# Point mutations in a minibinder against an ABC transporter domain-containing protein

An aspartate at the end of a largely hydrophobic β-strand is the most distinctive residue of this site, placing a negative charge beside a nonpolar surface. The target is an ABC transporter domain-containing protein, of which the sequence shown may be a single domain, and the binder is a 68-residue minibinder. All structures and outcomes described here are computed predictions, not experimental measurements.

Target sequence: MVFQGFNLLSRRTVYGNVALPLEIAGVAKAEIPARVERLLALVGLEHLRDRYPSQISGGQKQRVGIARALANNPDVLLSDEATSALDPETTHNILALLRDINRKTGVTVVMITHQMEVVRERA

Starting binder sequence: SARARRLRRIALLVSVAREIARENPGPIAITILTSPAVVADPVMIRLRRELEEEFPNLDLRAVANPPQ

Folding the sequences together gives this model.
Amino acid sequence: MVFQGFNLLSRRTVYGNVALPLEIAGVAKAEIPARVERLLALVGLEHLRDRYPSQISGGQKQRVGIARALANNPDVLLSDEATSALDPETTHNILALLRDINRKTGVTVVMITHQMEVVRERA
Amino acid sequence: SARARRLRRIALLVSVAREIARENPGPIAITILTSPAVVADPVMIRLRRELEEEFPNLDLRAVANPPQ
């Protein structure tokens, strides 16, 4: 069974939440720390690795979600959450993050808006 | 209604994923990042499964972004 993702687990740290999809996918135990650290650095959360979901902001929770979505190295990240639930400043910061992730990893990011705008970026 | 809005989002996400799969006939992995309610909805689960049946080279996953 492939891991499908769900809300952050309140009893796991930020690190633990990002590690979970890798554990379920059967990634070697020795490999997981390096992959999680890379994912946390990619979303700018390495300093919060030992925090729990109740101890981080909504914008930081969103970054954890992005890290989890990237854990299995997708070719395409198709997102509709970055624009529908966020204030304008937080939306700007998440869009900038996704552009940076595209630049660093080459993942294609497709953003869905309620105004039928689709943004595609490929490396 | 909230259910109606969720179903429209599901239809749109699946429609875009289908278009991407059509444009990329080789192996492709797509991760949908969306709300927990969308990820857990039985319609979403069924449509994702049907899409993978339609496109054998597609790996289609859904990941919940936590609510704000």

The aspartate is target D80. In the starting model, the binder's first strand pairs with the target strand leading up to it, through backbone hydrogen bonds from binder A29, T31 and L33. The binder's first helix covers target V76, L78 and I112, while its second strand and tail run past target Q62, R68 and A69. Every mutation is made in the binder and compared with the best design so far.

## Trial 1: P66G

Binder P66, in the tail, rests against target L8 and K61. The P66G variant is predicted to bind less tightly than the starting design and is dropped. Glycine only grazes target N7, L8 and Q62, and binder Q68 loses target L86. The proline ring probably supplies both nonpolar surface and stiffness to the tail.

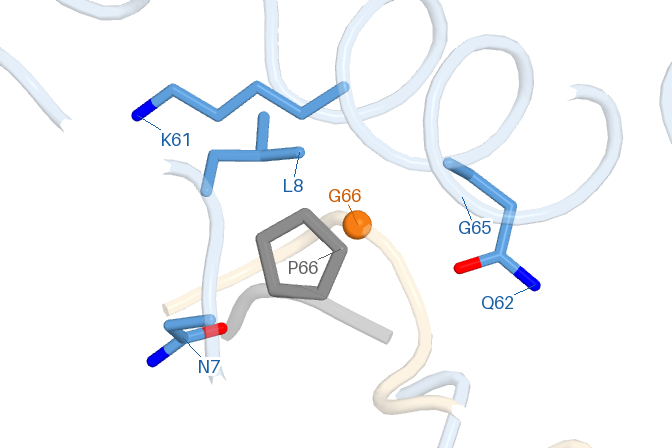
P66G near target N7, L8, K61, Q62 and G65, with the old side chain gray, the new one orange and target residues blue. Each close-up shows one of several predicted models, with close polar atoms joined by dashes; the discussion ignores those that don't recur across predictions.

## Trial 2: V16I

Binder V16, on the first helix, sits against target L78 and I112. With V16I, predicted binding is diminished, so valine stays. Isoleucine touches the same residues, and the contacts alone do not explain the loss. The space may be too snug for an added carbon.

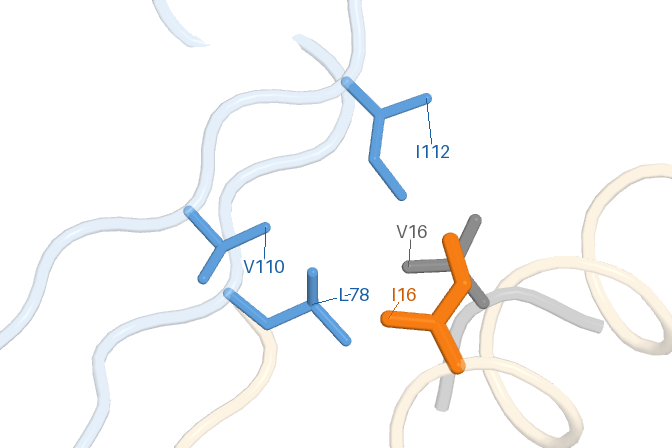
V16I beside target L78, V110 and I112.

## Trial 3: P27R

Binder P27, in the loop before the first strand, brushes target D75. P27R seems to help binding in the model and becomes the best design so far. Arginine also only brushes D75, forming no salt bridge. Elsewhere, binder L33 trades its backbone bond with target D80 for one to S79, binder N65 bonds to the backbone of target E81, and binder P66 reaches target G65. A positive charge near D75 or a freer loop could be responsible.

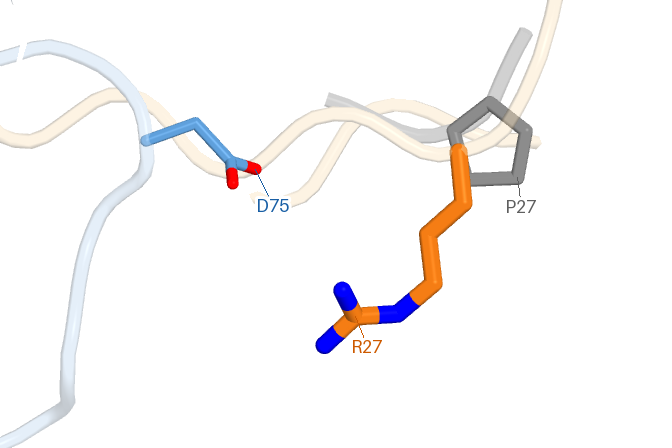
P27R next to target D75.

## Trial 4: R61M

Binder R61, on the second strand, lies against target N72. The R61M variant is expected to bind far less tightly than the best design so far and is discarded. Methionine finds no lasting partner, the binder shifts, and binder L33 and S35 lose hydrogen bonds to target S79 and E81. Arginine's length or polar tip may help hold this edge in place.

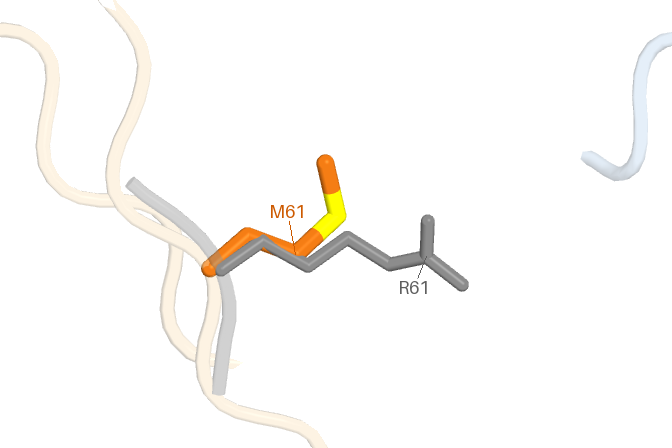
R61M with the old binder laid onto the new pose and no target residue near enough to draw.

## Trial 5: A17K

Binder A17, on the first helix, makes marginal contact with target L78. In the presence of A17K, modelled binding is greatly diminished, and alanine is retained. Lysine contacts target L78 and I112 and forms a salt bridge with D80, but the binder now sits differently. The original arrangement probably has no room for a long, charged side chain here.

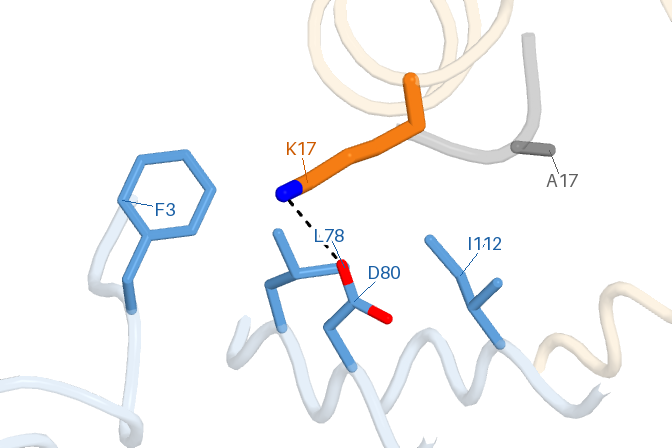
A17K with target F3, L78, D80 and I112, the old binder laid onto the new pose.

## Trial 6: L33M

Binder L33, on the first strand, touches target I66 and A69, and its backbone bonds to target L78 and S79. L33M is predicted to be about neutral for binding and is not adopted. Methionine keeps the backbone bonds and I66, exchanging A69 for side-chain contact with S79. Either hydrophobic residue apparently serves.

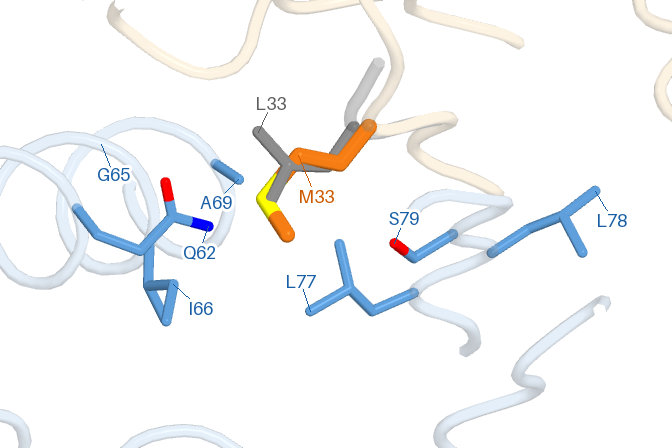
L33M among target I66, A69, L77, L78 and S79.

## Trial 7: N65Q

Binder N65, at the start of the tail, hydrogen-bonds to target Q62 and the backbone of target E81. The N65Q variant is expected to bind about as well as the best design so far, which stands. Glutamine bonds to the side chain and backbone of Q62 and leans on E81. Binder L33 and A62 gain backbone bonds with target D80 and G5, and binder V63 meets target F3. The added hydrogen bonds may merely replace bonds to water.

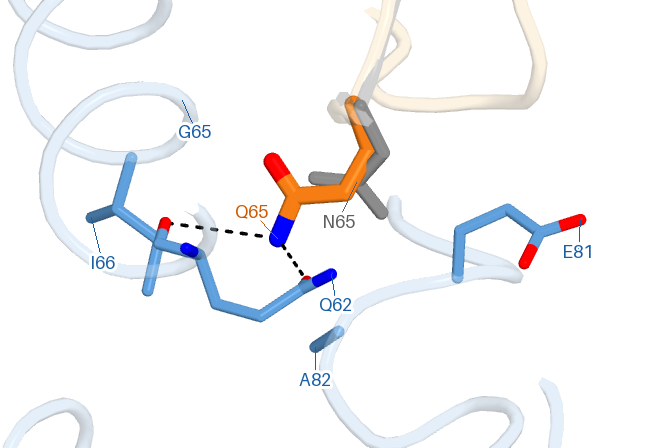
N65Q near target Q62, I66 and E81.

## Trial 8: Q68E

Binder Q68, the last residue, contacts target G58, A85 and L86. With Q68E, computed binding appears essentially unaffected, and glutamine stays. Glutamate keeps only A85, while binder A64 exchanges contact with target F6 for a backbone bond with target Q4. The chain end probably contributes little.

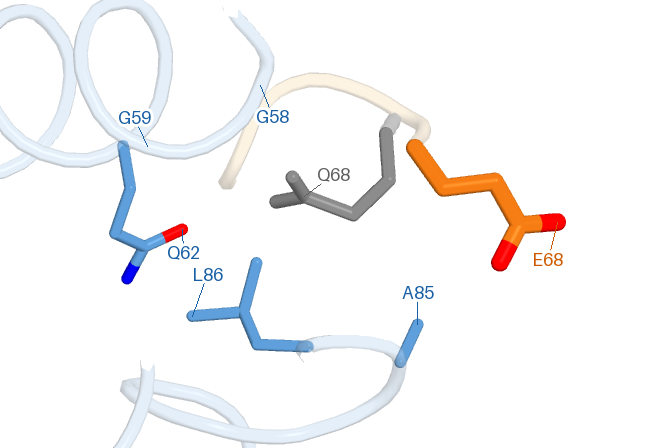
Q68E near target G58, A85 and L86.

## Trial 9: I32R

Binder I32, on the first strand, lies against target L78. The prediction for I32R is much weaker binding, and the mutation is rejected. The variant cannot be placed on the target with confidence, so its contacts are unknown. A charge within this hydrophobic layer plausibly disrupts the interface or the binder's own fold.

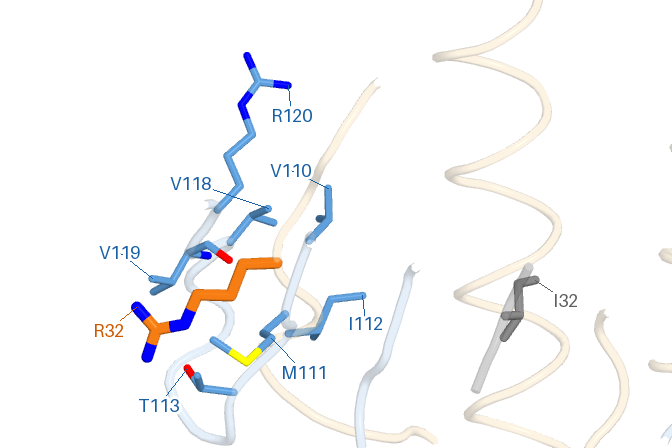
I32R laid onto the earlier design's pose, near target V110, I112, V118 and R120.

## Trial 10: R48K

Binder R48, on the third helix, just grazes target V2. The R48K variant is predicted to bind about as well as the best design so far and is not kept. Lysine has no persistent target contact, which suggests that the touch on V2 is dispensable.

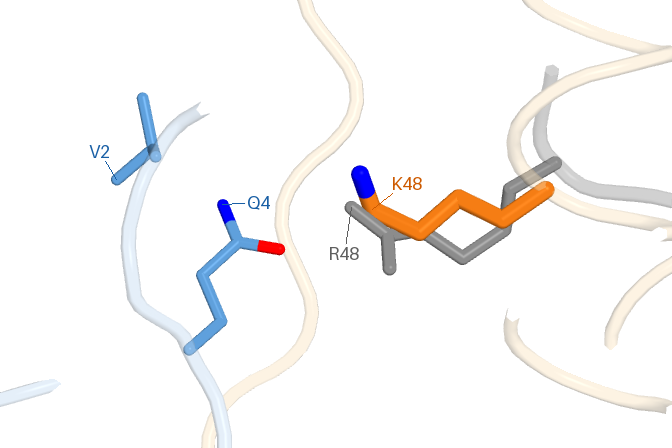
R48K near target V2 and Q4.

## Trial 11: R48E

Binder R48, with its faint contact to target V2, now has its charge reversed. In the presence of R48E, predicted binding falls sharply, and arginine remains. Glutamate grazes target Q4, binder S35 loses its bond to target E81, and binder L33 regains its backbone bond with target D80. These changes hardly explain so large a loss. Since lysine is tolerated, positive charge may matter, perhaps within the binder itself.

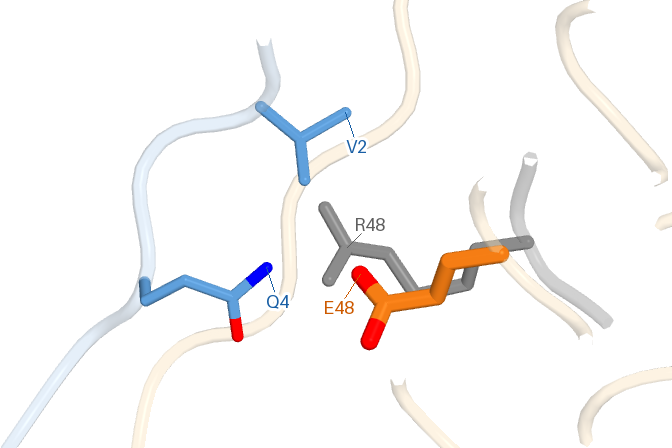
R48E near target V2 and Q4.

## Trial 12: R9K

Binder R9, on the first helix, forms salt bridges with target D80 and E81. R9K seems to hurt binding in the model and is dropped. The binder adopts another pose, with lysine touching and hydrogen-bonding to target T108. Arginine's broad guanidinium group can probably span the neighbouring carboxylates in a way that lysine's amine cannot.

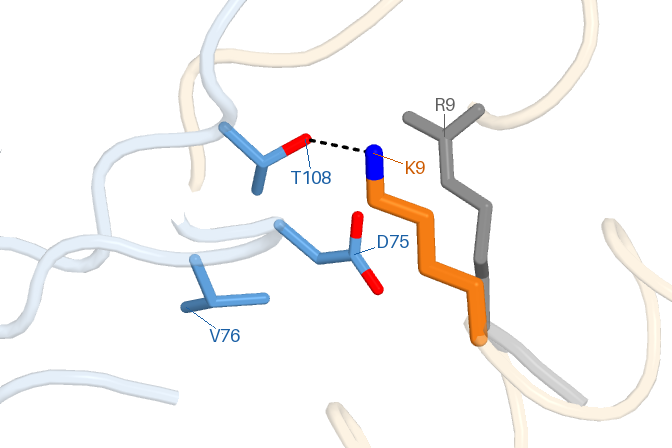
R9K with target D75, V76 and T108, the old binder laid onto the new pose.

## Trial 13: A17G

Binder A17, lightly touching target L78, now loses its methyl group. The A17G variant is expected to bind far less tightly than the best design so far and is discarded. Glycine makes no stable contact and the binder shifts, separating binder R9, L13 and I28 from target E81, D80 and D75, respectively. Glycine may loosen the helix or leave a cavity. Together with the lysine result, this suggests a need for a small, helix-favoring side chain.

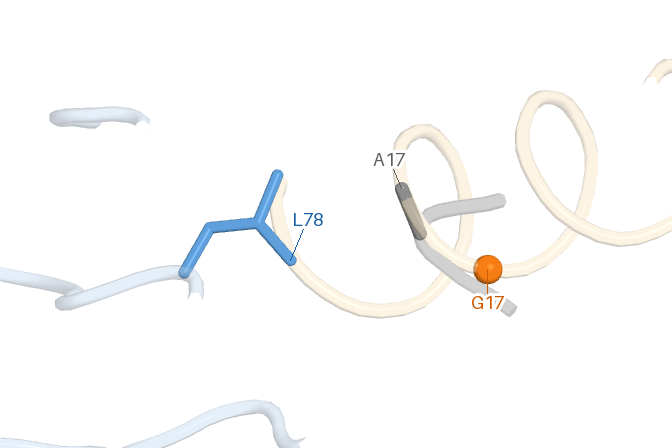
A17G beside target L78.

## Trial 14: S35E

Binder S35, in the loop after the first strand, hydrogen-bonds through its backbone to target E81. With S35E, modelled binding is greatly diminished, so serine stays. The binder docks differently, and glutamate has no steady partner. Repulsion from target D80 and E81 is a likely cause.

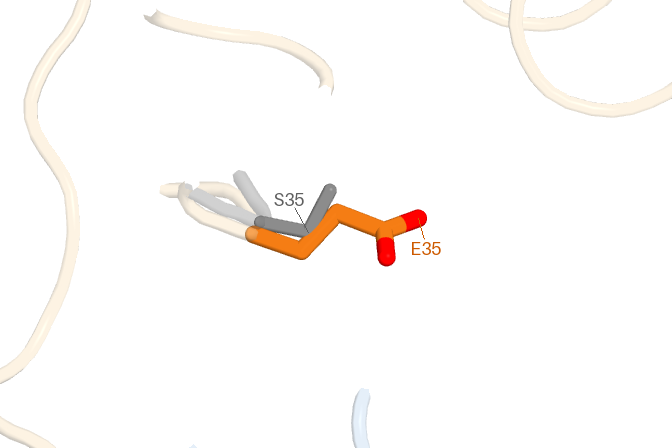
S35E with the old binder laid onto the new pose and no target residue within drawing range.

## Trial 15: R48M

Binder R48, at the fringe of the interface by target V2, is replaced with an uncharged residue. R48M is predicted to hurt binding badly and is rejected. Methionine holds no target contact and the pose shifts, with binder R9, L13 and L33 losing their links to target E81, D80 and S79, respectively. Among the residues tried here, only the positively charged ones are tolerated, so the charge probably acts indirectly, through the fold or longer-range electrostatics.

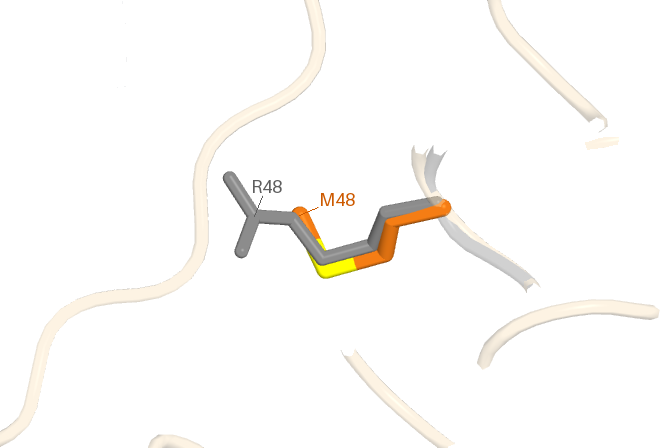
R48M with the old binder laid onto the new pose and no target residue close enough to show.

## Trial 16: N65M

Binder N65 still hydrogen-bonds to target Q62 and the backbone of target E81. The N65M variant is predicted to bind more tightly and, with P27R retained, becomes the best design so far. Methionine gives up those bonds and settles against target Q62 and I66. Binder S35, P67 and Q68 also lose contacts with target E81, N7 and G58, respectively. Given that glutamine brings no gain, covering the hydrophobic I66 seems more valuable than hydrogen bonding here.

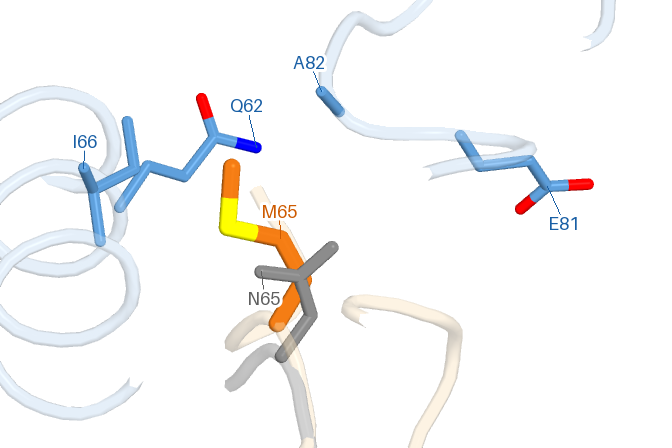
N65M among target Q62, I66, E81 and A82.

## Trial 17: A64R

Binder A64, on the second strand, hydrogen-bonds through its backbone to target R68. In the presence of A64R, computed binding is much weaker, and alanine is kept. Arginine loses that bond, lying against target F6 and N7 and bonding to N7. Binder P36 loses N7, although binder L33 and T34 gain contacts with target D80. A bulky cation may crowd this loop of the target or be repelled by its R68.

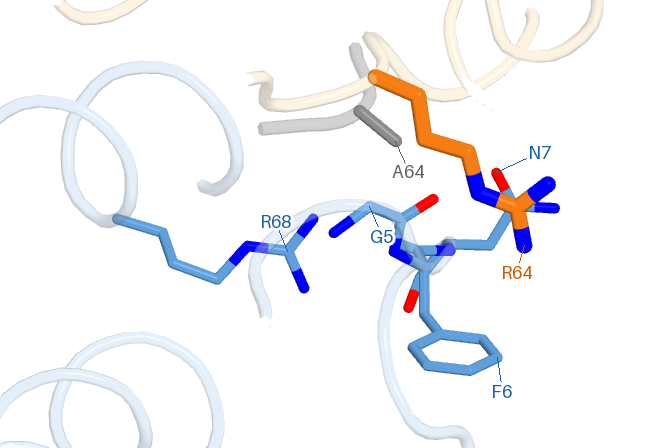
A64R near target G5, F6, N7 and R68.

## Trial 18: E19R

Binder E19, on the first helix, has no consistent target contact. E19R looks about neutral for predicted binding and is not adopted. Arginine forms a salt bridge with target E117, but binder L12, L33 and P36 lose target M116, L77 and N7, respectively. The bridge may be worth little at the interface's edge, or be offset by those losses.

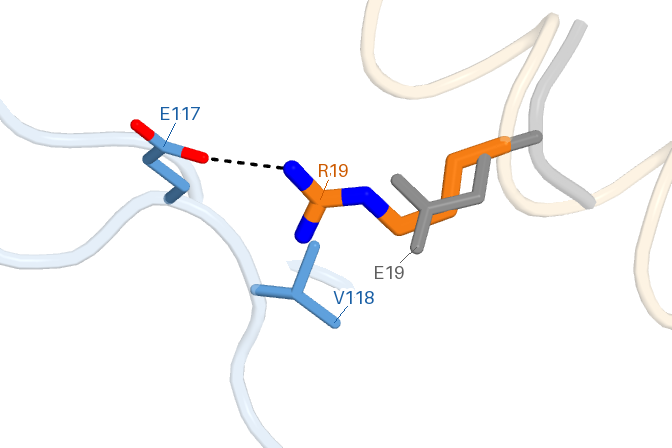
E19R near target E117 and V118.

## Trial 19: R48K

R48K is tried again, now alongside N65M, where binder R48 has no lasting target contact. The variant is expected to bind about as well as the best design so far, and arginine stays. Lysine likewise has no steady partner, consistent with an indirect role for the positive charge.

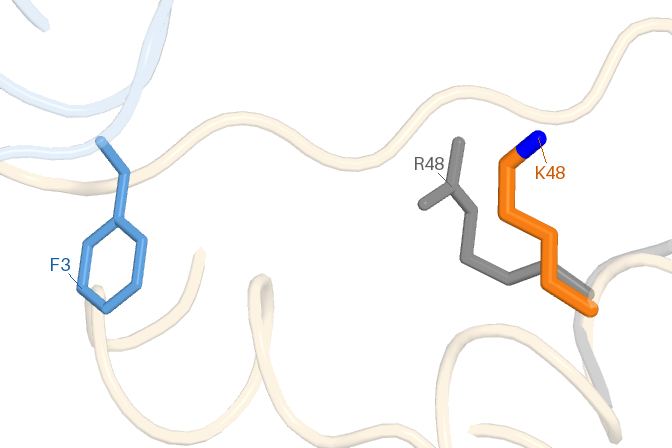
R48K near target F3.

## The final design and the site's preferences

The best design overall carries P27R and N65M. It is predicted to bind far better than the starting design, and its interface is modelled with confidence.

Final binder sequence: SARARRLRRIALLVSVAREIARENPGRIAITILTSPAVVADPVMIRLRRELEEEFPNLDLRAVAMPPQ

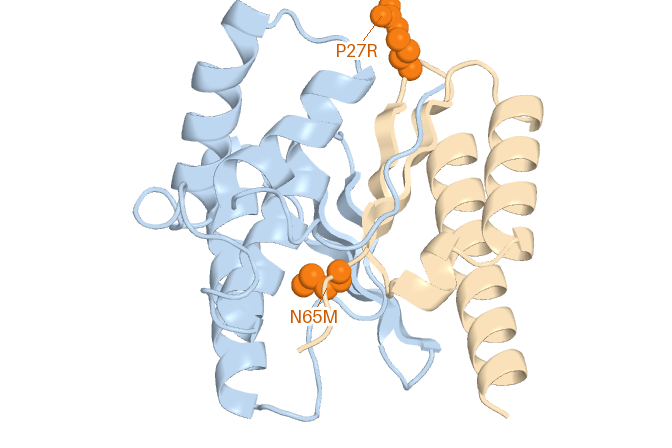
The final complex, with the target pale blue, the binder pale orange and the side chains that differ from the start as orange spheres.

The predictions favor a binder that pairs a strand with target D75 to S79, here through binder A29, T31 and L33, and covers target V76, L78, I112 and M116 with aliphatic side chains. Binder L12, L13, V16, I20, I30 and I32 provide that cover. The fit appears close, with valine preferred to isoleucine at 16 and alanine to lysine or glycine at 17, whereas position 33 accepts leucine or methionine.

Around this core, the models favor arginine at binder position 9 for target D80 and E81, and arginine at 27 and 61. They also favor a positive charge at 48, despite its scant target contact. Binder E23 pairs with target R120 but is untested. Along the second strand and tail, the preferences are alanine at 64, methionine at 65 against target I66, and proline at 66.

The predictions argue against charged residues at binder positions 17 and 32, an acid at 35 near the target's acidic pair, and a bulky cation at 64. Added hydrogen bonds or salt bridges at the periphery, as with N65Q and E19R, bring no predicted gain.